Engineer: The target is a helix-turn-helix transcriptional regulator from Nocardiaceae, possibly just one domain of it: MATRTKKNRPPTRRKEVWMRVKDGGQIRRWRKQKHFSQRELAYLVRRTQSTIYLIETGKLTSITEDLGVAIAARLDVPWEDLFDAHEVEFMPAVAHAARSKSQPISA

The starting antibody Fv is: VH: EVQLQQSGPELVKPGASVKISCKTSGYAFIIYYIYWVKQSLGKSLEWIGGNDIDTDKITYKQFFKGKATLTVDKSSSTAYMELRSLTSEDSAVYYCARNELDEPFVFAFWGQGTSVTVSS VL: DIVMTQSQKFMSTSVGDRVSVTCKSSQNIKDAVAWYQQKPGQSPKALIYSASYRFSGVPDHFTGSGSGTDFTLTISNVQSADLAEYFCQQYINESSTFGGGTKLEIK

Modelled complex:
């Protein structure tokens, strides 16, 4: 009988998700319309002033989904207006599991 | 676990070129940036350039334009830096590094370094 | 280029002491400062980002502070394992620069 441990299961494919900023200038305009400073918006989304600055100036375009959703929520704009969602499938355990394959042991 | 595994030490002659590899594992390669950093013996760290893997955008520090060329192979999750026209001033340890999302220019993970020695 | 200056190249301290490593930028970089620790023969290790936030797994006796142009890495209750060189880094734009480093000696 093959072992019942989790180690014998094939690695699960993982979806890695992130968001791409469409136009940092639009985020800046919406922030100003809400009368938030960069520091205030950063606080509200639990990030830093430099992160907001880099987003608004187009130097940071790939961000976490959590940050994108939080920014959109605080600016009261649908996130789809500000960001594009991206995903990729990744199997992070496969490279390490290649040193040991689960073989059917039971006959 | 995030790993950046660099190619081994290089001993080269002046005028030659070298290509350093940085093979990544433990994360989705396309999501993050790969940066390259030079550290000459007894000196500070110098940012060379970076590669936004998703967009193929490459940024170089002005001093390194024409000296360094950054490329990637997405199918093997490997980043490369080629240094050309080597001189003794290029002798250094070279690192690759990866950012975190939301902090694009911070070097959260580092390769082990590749020593390049240019000898006459 | 934005110049990052670490005015003290060497610092000597004792186990249990509190030491502050300083870094000054040539222009306002908001909170876009990171700090790195490099032990002899090793690659750098990230300690602090955005002036004051610790990377995962970094002991809480490392604290960062400052904004604008003046930044400090404070190591409280210094341990023998803290023997290393410490570098600040500005990352307010794509052309990142590092300070010259401060080598900490433990006596």
């Amino acid at each position: 009988m093959a072992t019942r441990t989790k180690k014998n299961r094939p690695p699960t494919r993982r979806k890695e998700v992130w968001m791409r900023v469409k136009d940092g200038g639009q985020i800046r305009r919406w922030r100003k319309q809400k009368h938030f400073s960069q520091r205030e918006l950063a606080y509200l989304v639990r990030r830093t002033q430099s992160t907001i600055y880099l987003i608004e100036t187009g130097k940071l375009t790939s961000i976490t989904e959590d940050l994108g959703v939080a920014i959109a929520a605080r600016l009261d704009v649908p996130w789809e207006d500000l960001f594009d969602a991206h995903e990729v499938e990744f199997m992070p355990a496969v490279a390490h599991a290649a040193r040991s394959k689960s073989q059917p042991i039971s006959a | 676990e995030v790993q950046l595994q660099q190619s081994g030490p290089e001993l080269v002659k002046p005028g030659a070129s070298v290509k350093i590899s940085c093979k990544t594992s433990g994360y989705a390669f396309i999501i993050y940036y790969i940066y390259w950093v030079k550290q000459s013996l007894g000196k500070s760290l110098e940012w060379i350039g970076g590669n936004d893997i998703d967009t193929d955008k490459i940024t170089y520090k002005q001093f390194f334009k024409g000296k360094a060329t950054l490329t990637v192979d997405k199918s093997s999750s490997t980043a490369y830096m080629e240094l050309r026209s080597l001189t003794s001033e290029d002798s250094a340890v070279y690192y690759c590094a990866r950012n975190e999302l939301d902090e694009p220019f911070v070097f959260a993970f580092w390769g082990q370094g590749t020593s390049v020695t240019v000898s006459s | 280029d934005i110049v990052m200056t670490q005015s003290q190249k060497f610092m000597s301290t004792s186990v249990g002491d509190r030491v502050s490593v300083t870094c000054k930028s040539s222009q306002n970089i908001k909170d876009a400062v990171a700090w790195y620790q490099q032990k002899p023969g090793q690659s750098p290790k990230a300690l602090i980002y955005s002036a004051s936030y610790r990377f995962s797994g970094v002991p809480d006796h490392f604290t960062g502070s400052g904004s604008g142009t003046d930044f400090t890495l404070t190591i409280s209750n210094v341990q023998s394992a803290d023997l290393a060189e410490y570098f600040c880094q500005q990352y307010i734009n794509e052309s990142s620069t590092f300070g010259g480093g401060t080598k900490l000696e433990i006596k």

Where does it sit?

Analyst: The heavy chain meets the target's strands around E16, W18, R20, V88 and F90, and its CDR-H3 reaches R47, L54 and the loop from K59 to T64. The light chain covers T48 and the helix carrying Q49, S50 and Y53. Numbering is sequential along each chain, and residues not marked heavy or light are the target's. Every structure and binding verdict here is computed, not measured.

Engineer: Take heavy G26H, heavy Y27L and light S50K. The heavy pair graze F90, while light S50 hydrogen-bonds to T48.

Analyst: That candidate ranks far worse, with no reliable pose. Lysine may be too long to fit against T48.

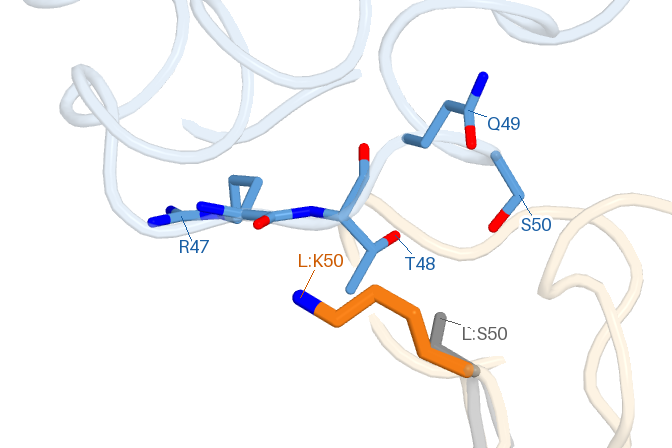
Light S50K overlaid near target R47 to S50, with old side chains gray, new ones orange and the target blue. These views use one predicted model apiece and draw its polar contacts as dashes; the text counts only contacts that most of the models share.

Engineer: What about heavy Y27R, A28L and D102E? Heavy Y27 brushes F90, heavy A28 touches E16 and F90, and heavy D102 pairs with R47 and hydrogen-bonds to T51 and T64.

Analyst: Predicted binding is much weaker, and the placement is uncertain. Glutamate keeps the charge, but its extra carbon may misalign that network.

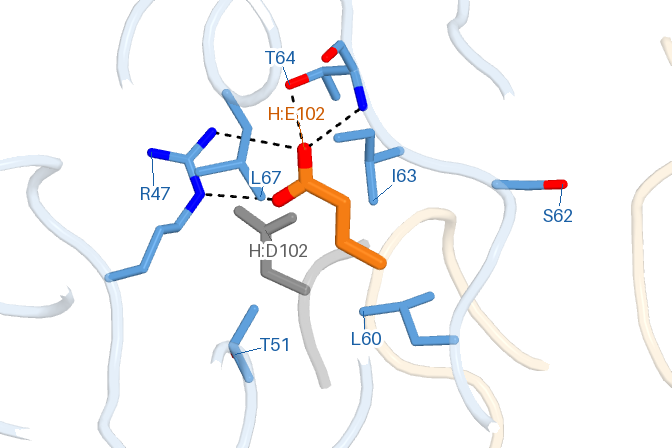
Heavy D102E among target R47, T51 and T64.

Engineer: Heavy L101 rests on S62 and T64, and light I92 on Y53. How do heavy L101R and light I92S fare?

Analyst: They rank worse. The pose shifts, arginine keeps only T64, and serine scarcely reaches Y53. Lost nonpolar packing probably outweighs the hydrogen bonds gained elsewhere.

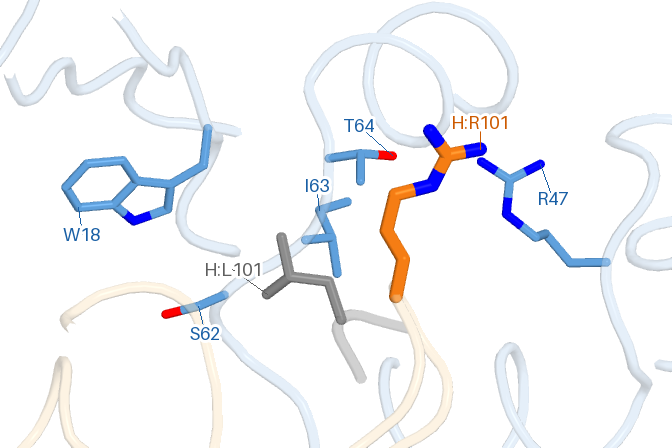
Heavy L101R near target S62 and T64.

Engineer: Consider heavy A28S with light K30N and E94G. Heavy A28 meets E16 and F90, light K30 lies along Q49 and Y53, and light E94 salt-bridges K59.

Analyst: The set is predicted to destabilize the complex greatly. Serine hydrogen-bonds to E16, but asparagine only skims Q49 and glycine gives up K59. Shortening both light side chains likely costs too much.

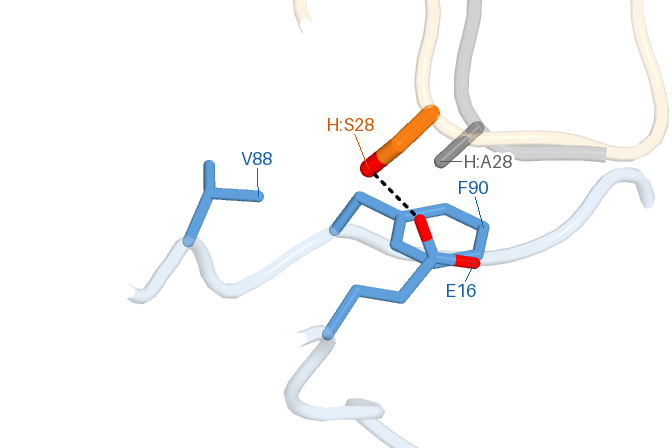
Heavy A28S beside target E16, V88 and F90.

Engineer: And heavy I31L, D54E and D102Y with light I92R? The originals contact, respectively, E16, W18 and V88; R20; the R47 and T64 network; and Y53.

Analyst: Far worse in rank, with no dependable pose. Trading the aspartate that pairs with R47 for a bulky neutral ring is one plausible cause.

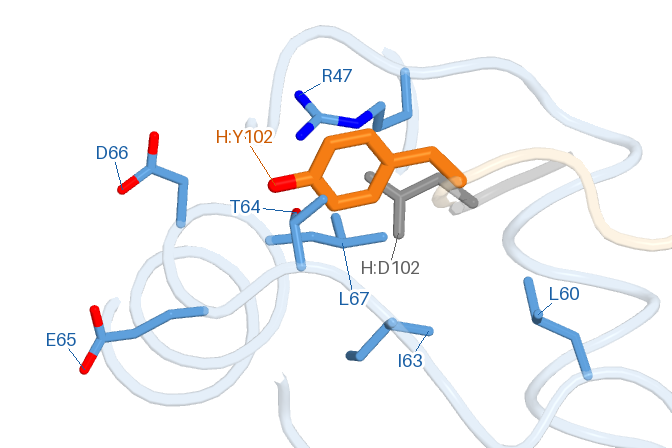
Heavy D102Y overlaid near target R47, T64 and L67.

Engineer: Suppose heavy A28V, I31K and F105L. Heavy A28 touches E16 and F90, heavy I31 touches E16, W18 and V88, and heavy F105 covers L54 and K59.

Analyst: Predicted binding is stronger, making this the current lead. Valine keeps alanine's partners, while leucine loses steady contact. Lysine salt-bridges E16, lies against W18 and bonds to S62 through its backbone. A charged tip on a nonpolar stem seems to suit an acid beside an aromatic ring, though the replacements share the credit.

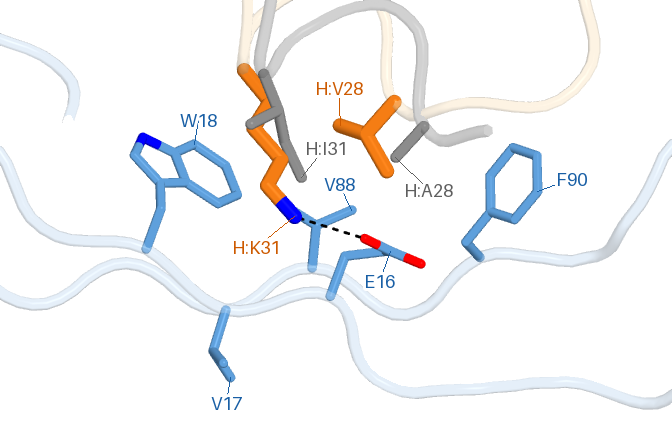
Heavy I31K and A28V against target E16, W18 and F90.

Engineer: From there, heavy K31I with light K30N, D31S and I92L? Heavy K31 holds E16, light K30 and I92 share Y53, and light D31 hydrogen-bonds to S50.

Analyst: This ranks worse than the current lead. In a shifted pose, isoleucine keeps only W18, serine has no lasting partner, and the other two leave Y53. Losing polar anchors on both chains probably hurts.

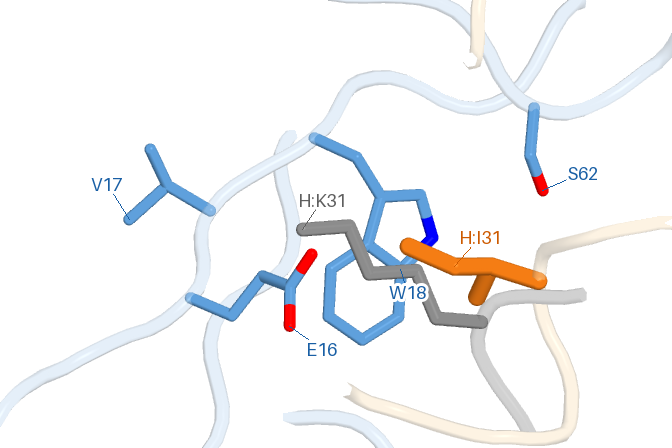
Heavy K31I near target E16 and W18.

Engineer: How about heavy I30T and Y33E with light K30Q and S95P? Heavy I30 touches W18, heavy Y33 hydrogen-bonds to T61, light K30 meets Q49 and Y53, and light S95 has no steady partner.

Analyst: Together they are predicted to stabilize the complex, and all carry into the current lead. Glutamine keeps lysine's packing and adds a hydrogen bond to the S50 backbone. Threonine only grazes W18, and glutamate and proline make no steady contact. New hydrogen bonds from heavy D102 to S62 and from light I92 and N93 to K59 may also help.

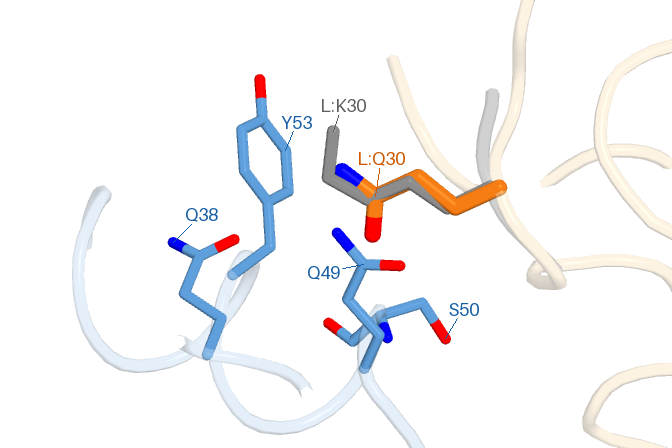
Light K30Q beside target Q49, S50 and Y53.

Engineer: Heavy K31 pairs with E16, and light I92 contacts Y53 and K59. What do heavy K31Y and light I92D do?

Analyst: Predicted binding is far weaker, without a trustworthy pose. Tyrosine cannot supply the salt bridge, and aspartate likely suits the Y53 ring poorly.

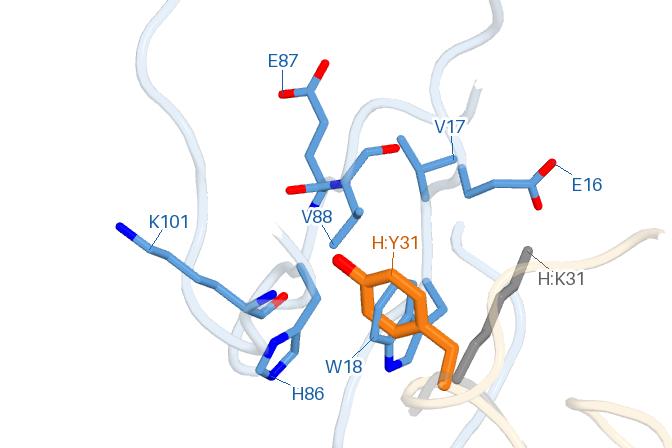
Heavy K31Y overlaid near target E16 and W18.

Engineer: Then heavy G26I, K31M, T55Q and P104D? In order, the originals bond to R14 through the backbone, pair with E16, skim R20, and nestle against L54 and L60.

Analyst: They rank much worse. The pose moves, isoleucine and glutamine make only glancing contacts, and methionine packs without a salt bridge. Aspartate finds no steady partner, probably because the leucines disfavor charge.

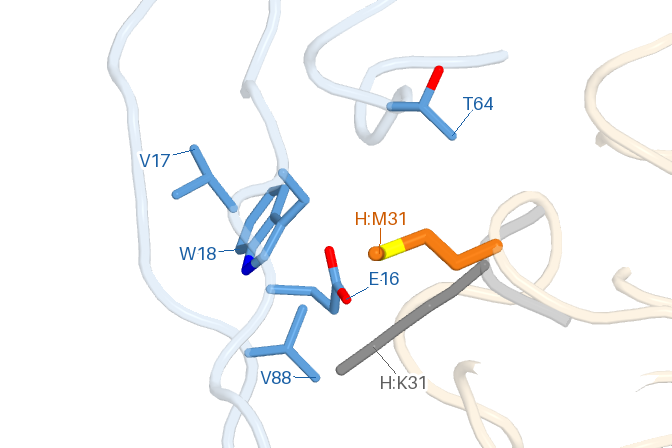
Heavy K31M near target E16, W18 and V88, with the earlier binder overlaid on the new pose.

Engineer: What of heavy V28I, T30S and L101Y with light S50T? The originals touch, respectively, E16, V88 and F90; W18, faintly; S62 to T64; and T48.

Analyst: Substantial destabilization is predicted, and no pose is convincing. Three of the side chains grow, so crowding is possible.

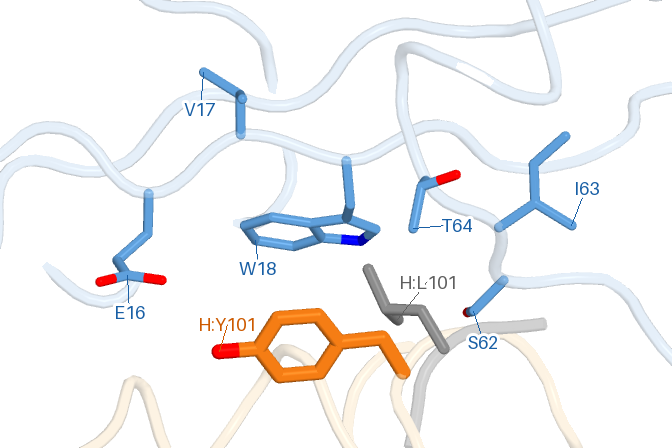
Heavy L101Y overlaid near target S62, I63 and T64.

Engineer: Take heavy D54E with light D31T and S50N. Heavy D54 salt-bridges R20, light D31 hydrogen-bonds to T48, Q49 and S50, and light S50 rests on T48.

Analyst: The ranking is far worse, and the arrangement unresolved. Aspartate at light 31 may cap the start of the target helix, which threonine might do less well here.

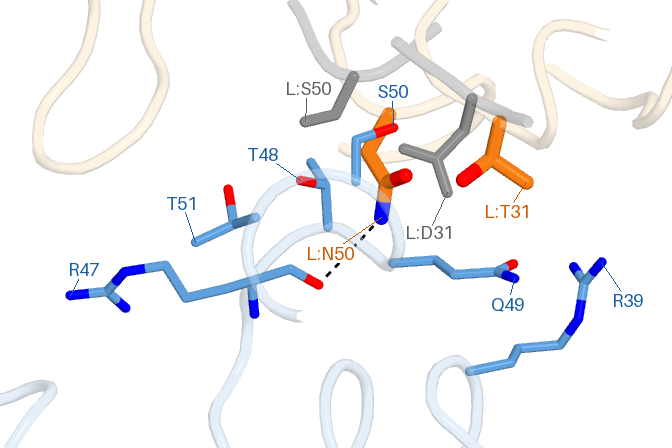
Light D31T and S50N around target T48, Q49 and S50.

Engineer: And heavy V28T and L101N with light S50D and Y91F? The originals contact, in turn, the F90 patch, S62 to T64, T48 and L54.

Analyst: Much weaker predicted binding, with no credible placement. Both heavy replacements put polar groups at packing positions, but no contacts are available to test that explanation.

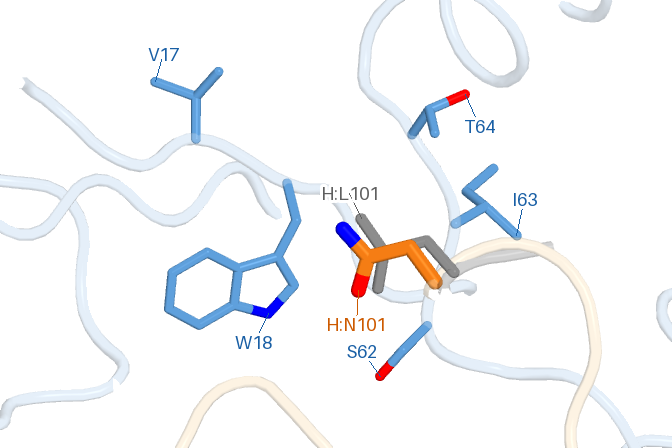
Heavy L101N overlaid near target S62, I63 and T64.

Engineer: Heavy E100 has no steady partner, and heavy P104 sits on L54 and L60. What happens with heavy E100N and P104W?

Analyst: The pair ranks better and becomes the current lead. Tryptophan keeps both leucines, adds packing on K59 and hydrogen-bonds to its backbone, while heavy L101 gains W18. The broad ring with its NH donor likely suits this nonpolar patch. Asparagine has no steady contact but could contribute indirectly.

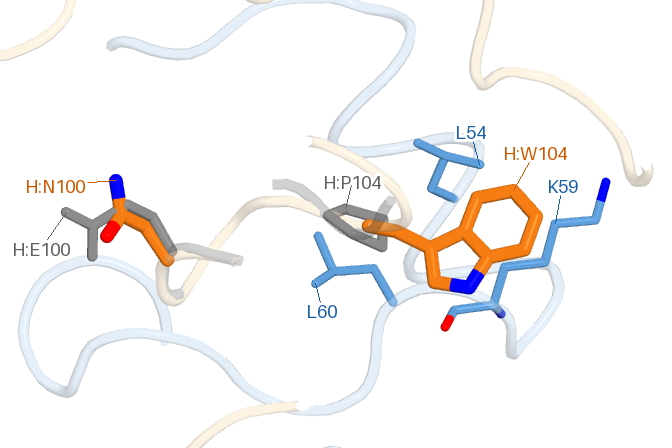
Heavy P104W and E100N near target L54, K59 and L60.

Engineer: What about heavy K31I and W104P with light Q30N? The originals hold E16, the patch around K59, and Q49, S50 and Y53, respectively.

Analyst: Predicted binding is far weaker. Isoleucine packs without the salt bridge, proline loses K59, and asparagine hardly reaches Q49. Each gives up a polar contact, so the losses probably add up.

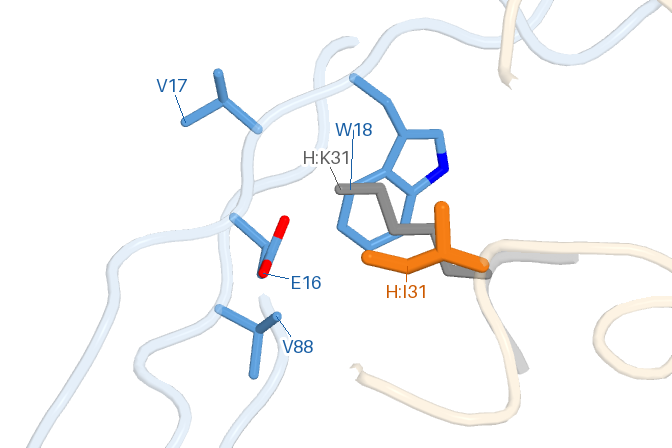
Heavy K31I beside target E16 and W18.

Engineer: Consider heavy D52E and L101Y with light Y91W. Heavy D52 pairs with R20, heavy L101 fits between W18 and S62 to T64, and light Y91 touches L54.

Analyst: That candidate ranks much worse and yields no reliable pose. Every replacement is larger, which suggests crowding.

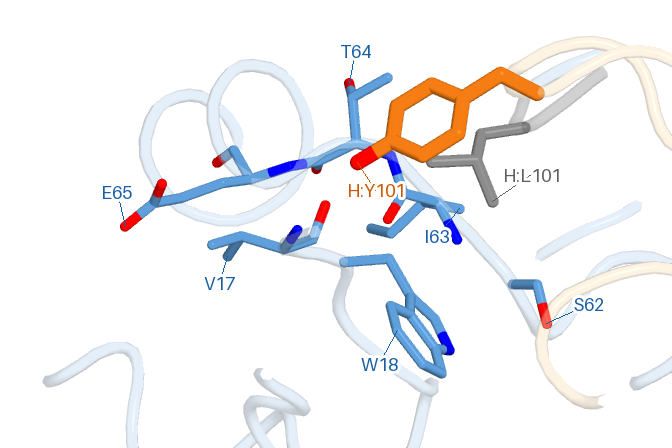
Heavy L101Y overlaid near target W18, S62 and T64.

Engineer: Which design is best overall?

Analyst: The one carrying heavy A28V, I30T, I31K, Y33E, E100N, P104W and F105L with light K30Q and S95P. It ranks far better than the start, and its predicted interface is confident: VH: EVQLQQSGPELVKPGASVKISCKTSGYVFTKYEIYWVKQSLGKSLEWIGGNDIDTDKITYKQFFKGKATLTVDKSSSTAYMELRSLTSEDSAVYYCARNNLDEWLVFAFWGQGTSVTVSS VL: DIVMTQSQKFMSTSVGDRVSVTCKSSQNIQDAVAWYQQKPGQSPKALIYSASYRFSGVPDHFTGSGSGTDFTLTISNVQSADLAEYFCQQYINEPSTFGGGTKLEIK

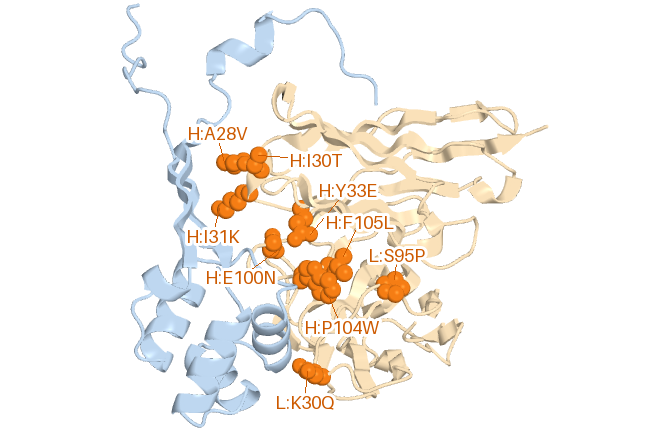
The final complex, with the target pale blue, the binder pale orange and changed side chains as orange spheres.

Engineer: So what does this target want?

Analyst: The predictions favor lysine at heavy 31 for E16 and W18, valine at heavy 28 against V88 and F90, leucine at heavy 101, and tryptophan at heavy 104 over L54, K59 and L60. They keep aspartates at heavy 102 for R47 and T64, heavy 52 for R20, and light 31 for the helix start. Y53 suits light Q30 and I92, and T48 a small serine at light 50.

They disfavor lengthening the heavy aspartates, shortening light 30, removing the charge at heavy 31, enlarging light 50 and putting acid at heavy 104. Since replacements always come in groups, each single preference remains an inference.